Antibody variants against a Lactobacillales antitoxin

A methionine on a loop of this Lactobacillales antitoxin was the landmark of the site, with heavy-chain aromatic rings gathered around it in the starting antibody Fv.

Target: MLKSQYGIFKYPDGDIRLSIKFLDENYQTLGEFFIIEVNTFYPHIYKELEAVVTGQKEESDFGGNMLNIDIGKEETEVYYQMDDESLGEPCFISTDELYKLVLEWKEMEEKMHRGEDIFPVILED

Starting Fv: VH: QVQLVQSGAEVKKPGASVKVSCKASGYTFTDYVMHWVRQAPGQGLEWMGYIFSRLRTTKYNEKFRGKATMTSDTSASTAYMELSSLRSDDTAVYYCARSTPFDFSMDYWGQGTTVTVSS VL: DIVMTQSPSTLSASVGDRVTITCKASQDIYDALAWYQQKPGKAPKLLISDYNKLQSGVPSRFSGSGSGTEFTLTISSLQPDDFATYFCQQFLSAPQTFGQGTKLEIK

Predicted starting complex, target first:
């Protein structure tokens, strides 16, 4: 199980957003996938992951605003849509582990919106 | 408070290039994505791509790959778009517009920069 | 690419009318739809994000509804300031795409 720290972004208009940082630097791209894509498109991402995990599909994919995932039975690749060597490297994570992380993310997001303590680490601007 | 101010109108000949600027104020530049959208005369809106300075990422609509180059100067809170090898069908109004990285609906727009390409 | 198709292309109406504009996506875009208003010579103005979330400062006579592939912008009682061109936009995936526009004209 990848080790991570949750945080909260606070925006000037009062909007708050959940964030995550993985302690393993090789998973920075996965962190950005959560921050950007899961924050925005949770229902779609959850549905495609669940379909593969439960065997409804052999494979699937999702492309959001900036990042893609290619969902295989055992492993999911997470990568930027841009084909540029200067961007962060693709991440590979077990599909089952990613599915569990997405569920945990949603639970933590709900706690945040209810005002519950989620390891109150506020990321620096 | 949020304001996007674009550089002025440009008249160019075919084959030239043009660099349009978009200066942002009233918010933290690196927290938001800057999009470029074009509108040819009498036409609808066409998304060209974005730059997100926090991650140093760009994404181009494939239609404009090789035509447009998007850059930014974070210290000046300014985004740039350069159009190369101009043709008459590049005549349009070019807008910068911001969004969050989470939601690509564009809540603030620049006033637009008219680029006219005529022989 | 996700194609966004608006109807009607032009709509004539009078002050006080209830008007609706429809936007159809070529595939399920969930709630990733925005509506914009554009007046001649001006930049577009965001009215609605996430298909039904009214932006700050936008009059409550504007509303959005829909699901999946079909979305509607409604103006409950048309005002003189509302004569403009309206665009929908999907933001589910790149390239971001707009509908072709609906011009709302005074009758």
């Amino acid at each position: 199980m990848l080790k991570s720290q949750y945080g909260i972004f606070k925006y000037p208009d009062g909007d708050i957003r959940l964030s995550i940082k993985f302690l393993d630097e090789n998973y920075q791209t996965l962190g950005e996938f959560f921050i950007i894509e899961v924050n925005t498109f949770y229902p779609h991402i959850y549905k495609e992951l669940e379909a593969v995990v439960t065997g409804q599909k052999e494979e699937s994919d999702f492309g959001g605003n900036m990042l893609n995932i290619d969902i295989g039975k055992e492993e999911t690749e997470v990568y930027y849509q841009m084909d540029d060597e200067s961007l962060g490297e693709p991440c590979f994570i077990s599909t089952d582990e990613l599915y569990k992380l997405v569920l945990e993310w949603k639970e933590m997001e709900e706690k945040m919106h209810r005002g519950e303590d989620i390891f109150p680490v506020i990321l620096e601007d | 408070q949020v304001q996007l101010v674009q550089s002025g109108a440009e008249v160019k000949k075919p084959g030239a290039s043009v660099k349009v600027s978009c200066k942002a104020s009233g918010y933290t530049f690196t927290d938001y994505v800057m999009h470029w959208v074009r509108q040819a005369p009498g036409q609808g809106l066409e998304w060209m791509g974005y730059i997100f300075s926090r991650l140093r990422t760009t994404k181009y609509n494939e239609k404009f790959r090789g035509k447009a180059t998007m850059t930014s100067d974070t210290s000046a809170s300014t985004a740039y778009m350069e159009l190369s090898s101009l043709r008459s069908d590049d005549t349009a109004v070019y807008y910068c517009a911001r969004s969050t990285p989470f939601d690509f609906s564009m809540d603030y727009w620049g006033q637009g920069t008219t680029v006219t390409v005529s022989s | 690419d996700i194609v966004m198709t608006q109807s009607p292309s032009t709509l004539s109406a009078s002050v006080g009318d209830r008007v609706t504009i429809t936007c159809k996506a070529s595939q399920d875009i969930y709630d990733a739809l925005a509506w914009y208003q554009q007046k001649p010579g001006k930049a577009p103005k965001l009215l609605i994000s996430d298909y039904n979330k009214l932006q700050s400062g936008v009059p409550s006579r504007f509303s959005g509804s829909g699901s999946g592939t079909e979305f509607t912008l409604t103006i409950s009682s048309l005002q003189p300031d509302d004569f403009a061109t309206y665009f929908c936009q999907q933001f589910l995936s790149a390239p971001q795409t707009f509908g072709q526009g609906t011009k709302l004209e005074i009758k």

That residue was target Met66. Numbering runs sequentially along each chain, and antibody residues are marked heavy or light. Every structure, gain, loss and tie below was a computational estimate rather than a measurement. Each mutant was built on and compared with the parent, meaning the best design up to that point.

1. Heavy Val33Ile/Arg54Lys changed a CDR-H1 valine lying against target Met66 and a CDR-H2 arginine salt-bridged to target Glu32. The prediction was a far worse binder, and no reliable pose emerged. Lysine kept the charge but may have lacked arginine's reach and forked hydrogen bonding, although the bulkier isoleucine could also have been responsible.

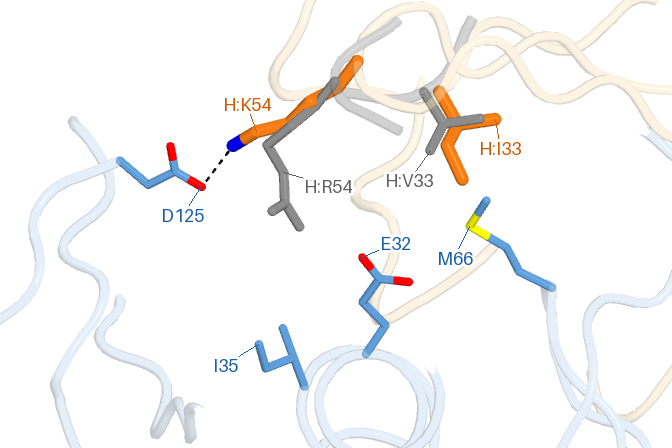
Heavy Val33Ile/Arg54Lys near target Glu32, Ile35 and Met66, with old side chains gray, new ones orange and target residues blue. In every panel, a dashed line is a polar contact in that particular model; only those that persist from model to model count as bonds in the text.

2. Heavy Arg54Lys/Leu55Thr paired the same lysine with a change to the neighboring leucine, which rested on target Glu32 and Tyr80. This was likely a large setback. The complex could not be modelled with confidence. Suspicion fell on the shared lysine, but the small, polar threonine also removed hydrophobic surface beside the salt bridge.

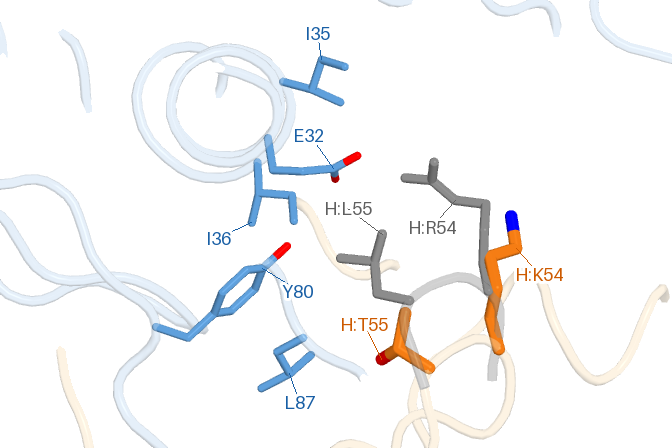
Heavy Arg54Lys/Leu55Thr near target Glu32, Ile35 and Tyr80.

3. Heavy Arg54Asp, on its own, reversed the charge facing target Glu32. The mutant was predicted to be a far weaker hit than the parent, again with an uncertain placement. A short acidic side chain could not replace the salt bridge and probably repelled the glutamate.

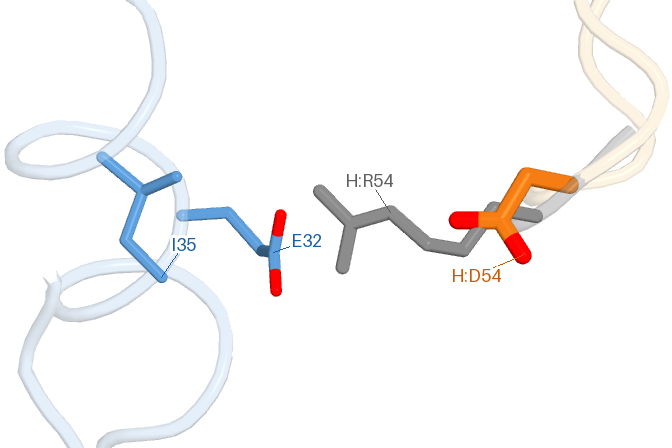
Heavy Arg54Asp beside target Glu32 and Ile35.

4. Heavy Phe104Leu/light Ser93Tyr replaced a CDR-H3 ring seated on target Asn65 and Met66, and a CDR-L3 serine that grazed target Gly63 and Gly64. The pair rendered the Fv much less potent in predicted binding. With no trustworthy pose, the cause stayed open: leucine may have covered the target loop poorly, or tyrosine may have crowded its glycines.

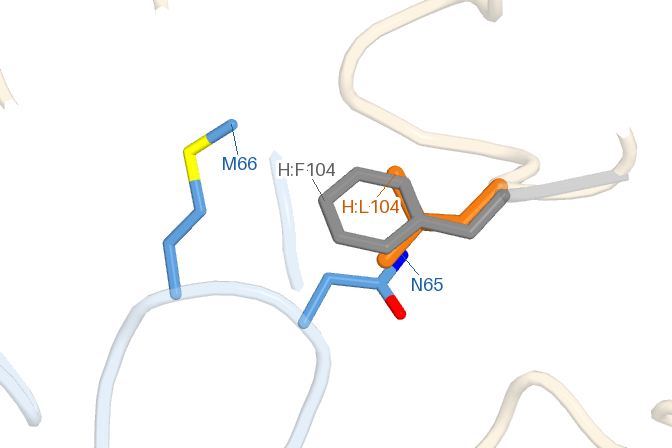
Heavy Phe104Leu by target Asn65 and Met66, with the mutant laid onto the parent's pose.

5. Heavy Asp103Gly removed a CDR-H3 side chain that only brushed target Thr40 and Asn65. For predicted binding, this made the mutant superior, and it became the parent. Glycine stayed in faint contact with target Asn65, while heavy Pro101 lost its packing on target Ile36 and heavy Phe102 on target Ile35. Those contacts did not explain the gain, though glycine may have relaxed the loop.

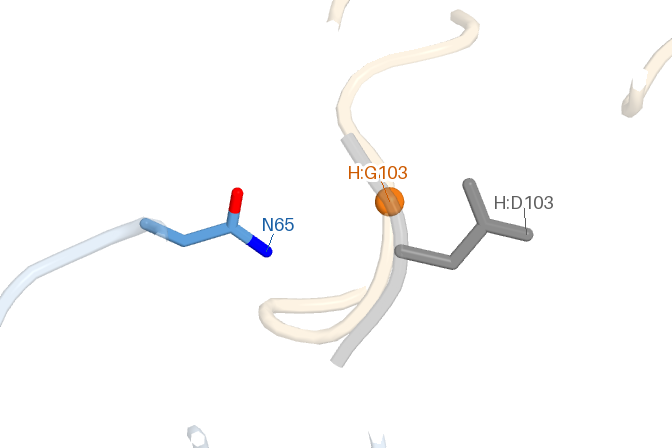
Heavy Asp103Gly next to target Asn65.

6. Heavy Thr57Ile/light Phe91Ala altered a CDR-H2 threonine, then lying on target Met82, and a CDR-L3 phenylalanine with no lasting target contact. The computed verdict was a worse binder. Yet isoleucine reached target Tyr80, Met82 and Leu87, and alanine grazed target Asn65. Heavy Phe102 also gained a backbone hydrogen bond to target Thr40, and light Leu92 met target Phe41. Losing the ring may have cost internal support in this parent, but the contacts gave no clear reason.

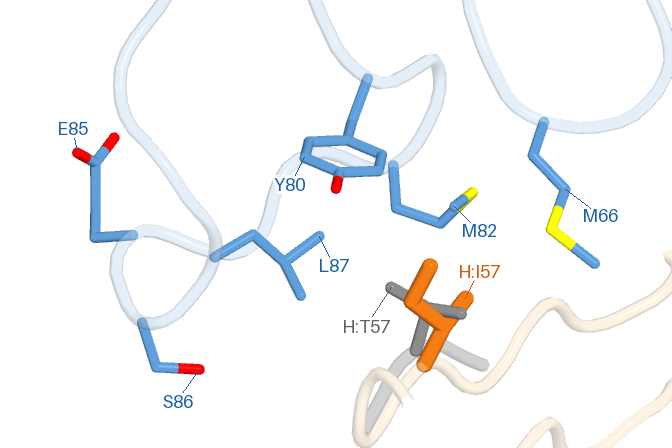
Heavy Thr57Ile among target Tyr80, Met82 and Leu87.

7. Heavy Gly103Asp/light Phe91Ala/light Leu92Arg restored the aspartate where glycine had skimmed target Asn65, and changed two CDR-L3 residues that held no steady contact. This was likely an improvement, and all three substitutions passed into the new parent. Arginine lay against target Phe62 and hydrogen-bonded to the backbone of target Gly63, while aspartate and alanine only brushed target Asn65. Light Tyr30 picked up target Phe41, and CDR-H2 lost packing on target Tyr80, Met82 and Leu87. Arginine's long stem and polar tip plausibly suited a ring beside exposed backbone, though its effect was not isolated.

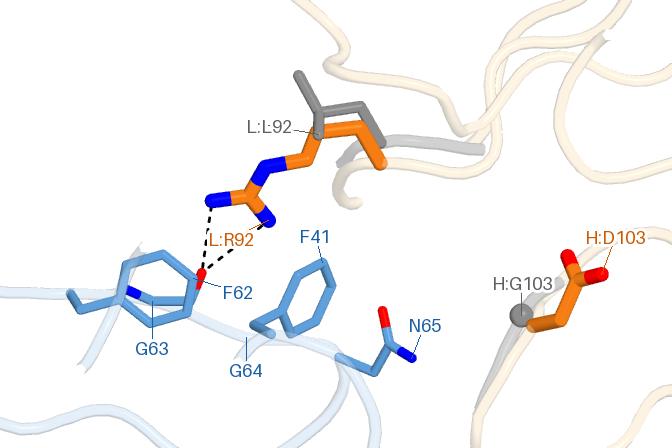
Light Leu92Arg and heavy Gly103Asp near target Phe41, Phe62, Gly63 and Asn65.

8. Heavy Thr58Arg lengthened a CDR-H2 residue at the fringe of target Met82 and Asp84. It was modelled as a comparable hit, so the parent stayed. Arginine formed a salt bridge with target Glu85, but such a peripheral pair may only have repaid the cost of shedding water and ordering a flexible side chain.

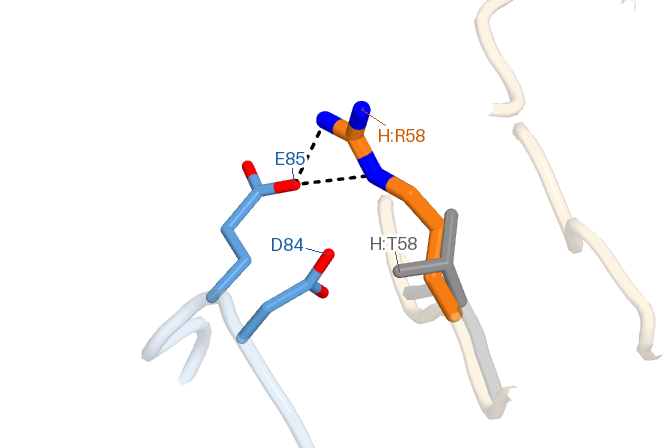
Heavy Thr58Arg with target Asp84 and Glu85.

9. Heavy Thr58Asn/Phe102Ala changed that fringe threonine and a CDR-H3 ring nestled among target Tyr11, Arg17, Ile36 and Asn39. Together they left the Fv less potent in computed binding. Asparagine skimmed target Asp83 and Asp84. The alanine backbone hydrogen-bonded to target Thr40 and Asn65, and heavy Thr100 and Pro101 gained packing, which apparently did not make up for the missing ring.

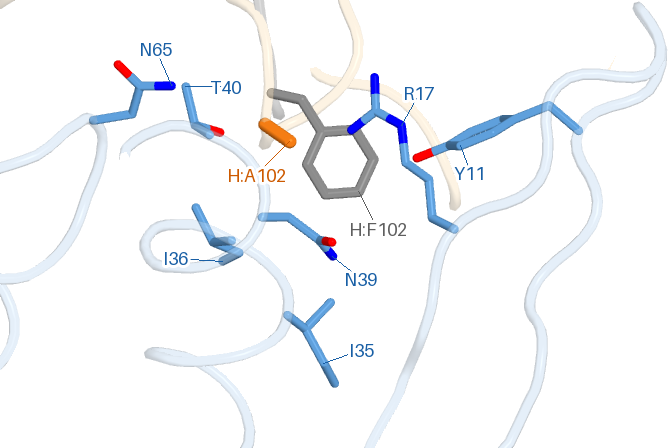
Heavy Phe102Ala among target Tyr11, Arg17, Ile36 and Asn39.

10. Heavy Val33Ile/Thr57Leu/Phe102Tyr added a hydroxyl to the same ring and enlarged two residues that lightly touched target Met66, the threonine also brushing target Tyr80 and Asp84. In expected binding, the mutant was inferior to the parent. Isoleucine packed against target Met66, and leucine against target Met66, Tyr80 and Met82. Tyrosine kept target Tyr11 and Arg17 but lost Ile36, Asn39 and the backbone bond to Asn65. The hydroxyl may have fitted this partly hydrophobic pocket poorly, though the other substitutions could have contributed.

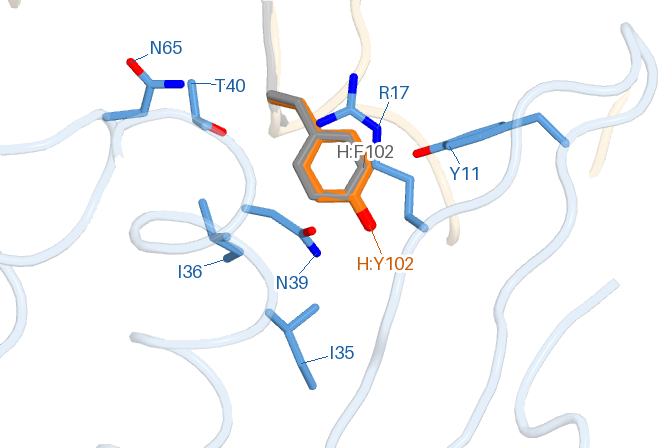
Heavy Phe102Tyr with target Tyr11, Arg17, Ile36, Asn39 and Asn65.

11. Heavy Thr58Phe/light Arg92Asn replaced the threonine near target Met82 and Asp84, and the arginine that engaged target Phe62 and Gly63. The estimate was a far worse binder. Phenylalanine settled on target Met82, while asparagine merely grazed target Phe41 and Asn65, and light Tyr30 lost its packing on Phe41. Asparagine was probably too short to do arginine's job.

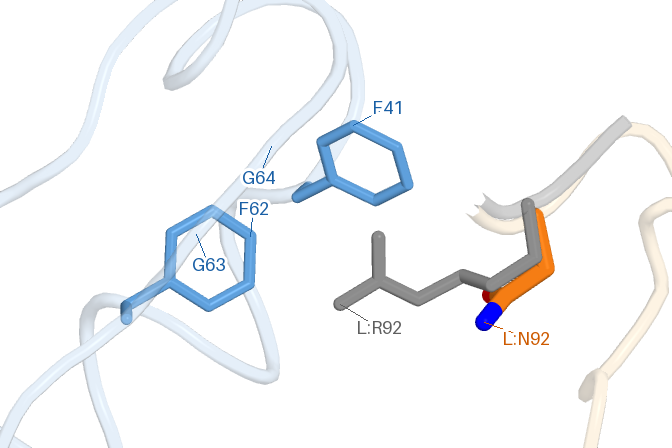
Light Arg92Asn near target Phe41, Phe62 and Gly63.

12. Heavy Tyr50Leu/Arg54Trp/Phe102Tyr changed a CDR-H2 ring on target Met66, the partner of target Glu32, and the ring in the pocket by target Tyr11. The combination was likely a setback. Leucine made no lasting contact, and tryptophan only brushed target Glu32 and Ile35. The new tyrosine retained the pocket contacts this time and added target Ile35 and a backbone bond to Thr40, so the lost salt bridge and methionine packing seemed the likelier causes.

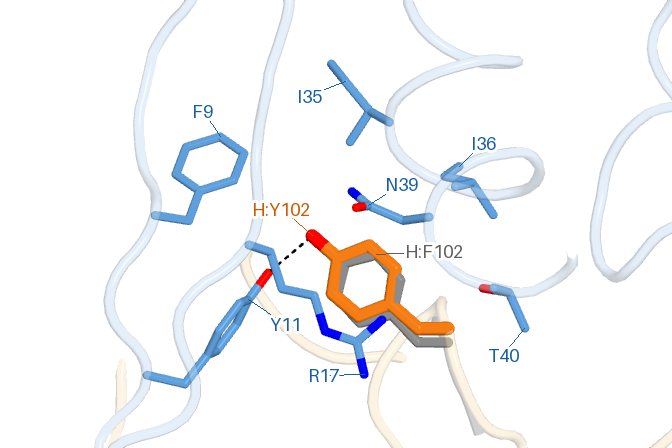
Heavy Phe102Tyr among target Tyr11, Arg17, Ile35, Ile36 and Asn39.

13. Heavy Pro101Gly replaced a CDR-H3 proline whose backbone hydrogen-bonded to target Asn65. This mutant was computed to be a far weaker hit than the parent. Glycine still bonded to that asparagine, backbone to backbone, and heavy Val33 and Leu55 gained packing, but heavy Phe102 lost target Asn39. These shifts hardly explained so large a drop. Proline restricts the backbone and had presumably held the loop in shape.

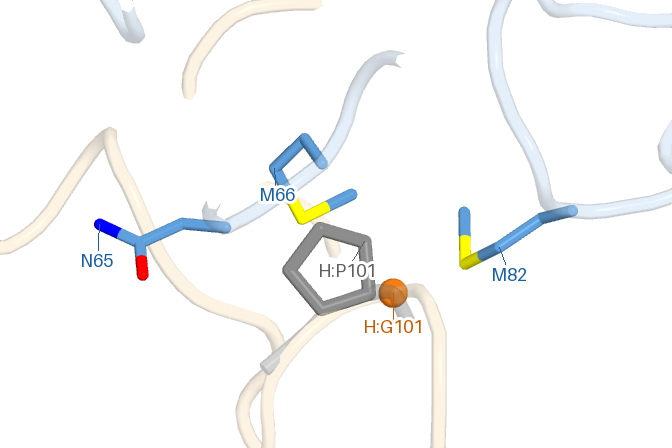
Heavy Pro101Gly near target Asn65 and Met66, with the parent laid onto the mutant's pose.

14. Heavy Thr58Phe now came alone, at the threonine that skirted target Met82 and Asp84. It rendered the Fv neither more nor less potent in the prediction, and was not kept. The ring packed against target Met82 to no evident benefit. This pointed to light Arg92Asn as the main source of the loss in mutant 11.

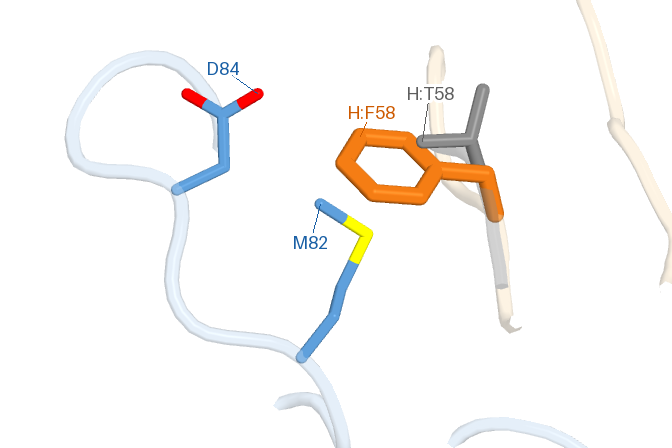
Heavy Thr58Phe beside target Met82 and Asp84.

15. Heavy Val33Phe/Tyr50Met put a ring where valine had grazed target Met66 and removed the one already resting on it. In modelled binding, the mutant was inferior to the parent. Phenylalanine did meet target Met66, as did heavy Leu55, but heavy Phe104 lost that contact and the new methionine lay on target Met82. The arrangement of the rings apparently mattered more than simply having aromatics nearby.

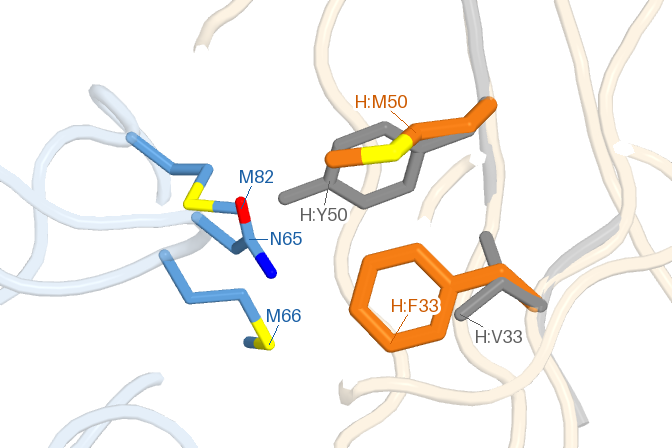
Heavy Val33Phe/Tyr50Met around target Asn65, Met66 and Met82.

16. Heavy Thr57Ile/light Tyr30Phe changed the threonine loosely touching target Met66, Tyr80 and Asp84, and a CDR-L1 tyrosine lying on target Phe41, His44 and Phe62. The prediction was a better binder, and both substitutions were kept. Isoleucine packed against target Tyr80, Met82 and Leu87, while phenylalanine retained His44 and Phe62. A branched hydrocarbon plausibly suited that greasy patch. However, it had made the same contacts in mutant 6, which lost, so context or removal of the tyrosine hydroxyl may have mattered too.

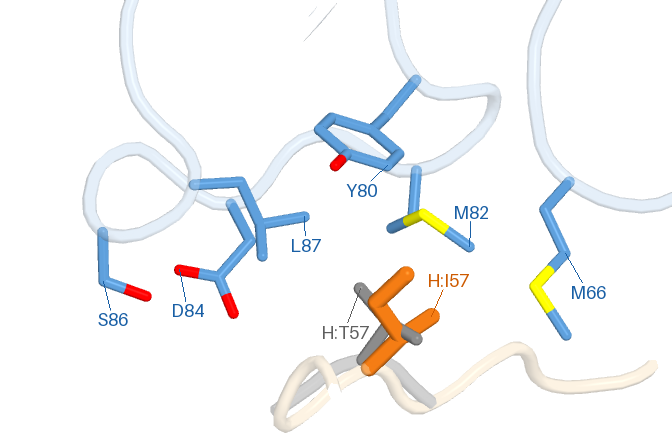
Heavy Thr57Ile with target Met66, Tyr80, Met82 and Leu87.

Mutant 16 was the best overall, ranking far above the start with a confidently predicted interface. It carried heavy Thr57Ile and light Tyr30Phe/Phe91Ala/Leu92Arg, with heavy Asp103 back as it began.

Final Fv: VH: QVQLVQSGAEVKKPGASVKVSCKASGYTFTDYVMHWVRQAPGQGLEWMGYIFSRLRITKYNEKFRGKATMTSDTSASTAYMELSSLRSDDTAVYYCARSTPFDFSMDYWGQGTTVTVSS VL: DIVMTQSPSTLSASVGDRVTITCKASQDIFDALAWYQQKPGKAPKLLISDYNKLQSGVPSRFSGSGSGTEFTLTISSLQPDDFATYFCQQARSAPQTFGQGTKLEIK

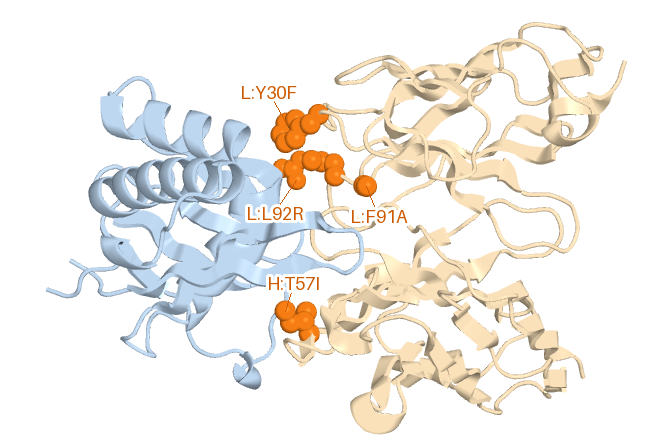
The final complex, with the target pale blue, the Fv pale orange and side chains that differ from the start as orange spheres.

The predictions favored aromatic heavy Tyr50, Phe52 and Phe104 around target Met66, and a long, positive heavy Arg54 opposite target Glu32. In CDR-H3 they favored a rigid heavy Pro101 next to Phe102, whose ring sat among target Tyr11, Arg17, Ile36 and Asn39. Light Arg92 supplied the reach for target Phe62 and the Gly63 backbone. Hydrophobic heavy Ile57 and light Phe30 were favored as a pair, the first on target Tyr80, Met82 and Leu87 and the second on target His44 and Phe62. The clearest things to avoid were an acid at heavy 54, glycine at heavy 101 and a short polar residue at light 92. Mutants that replaced the central rings also fared worse, though always alongside other substitutions, and extra contacts from heavy 58 brought no predicted gain.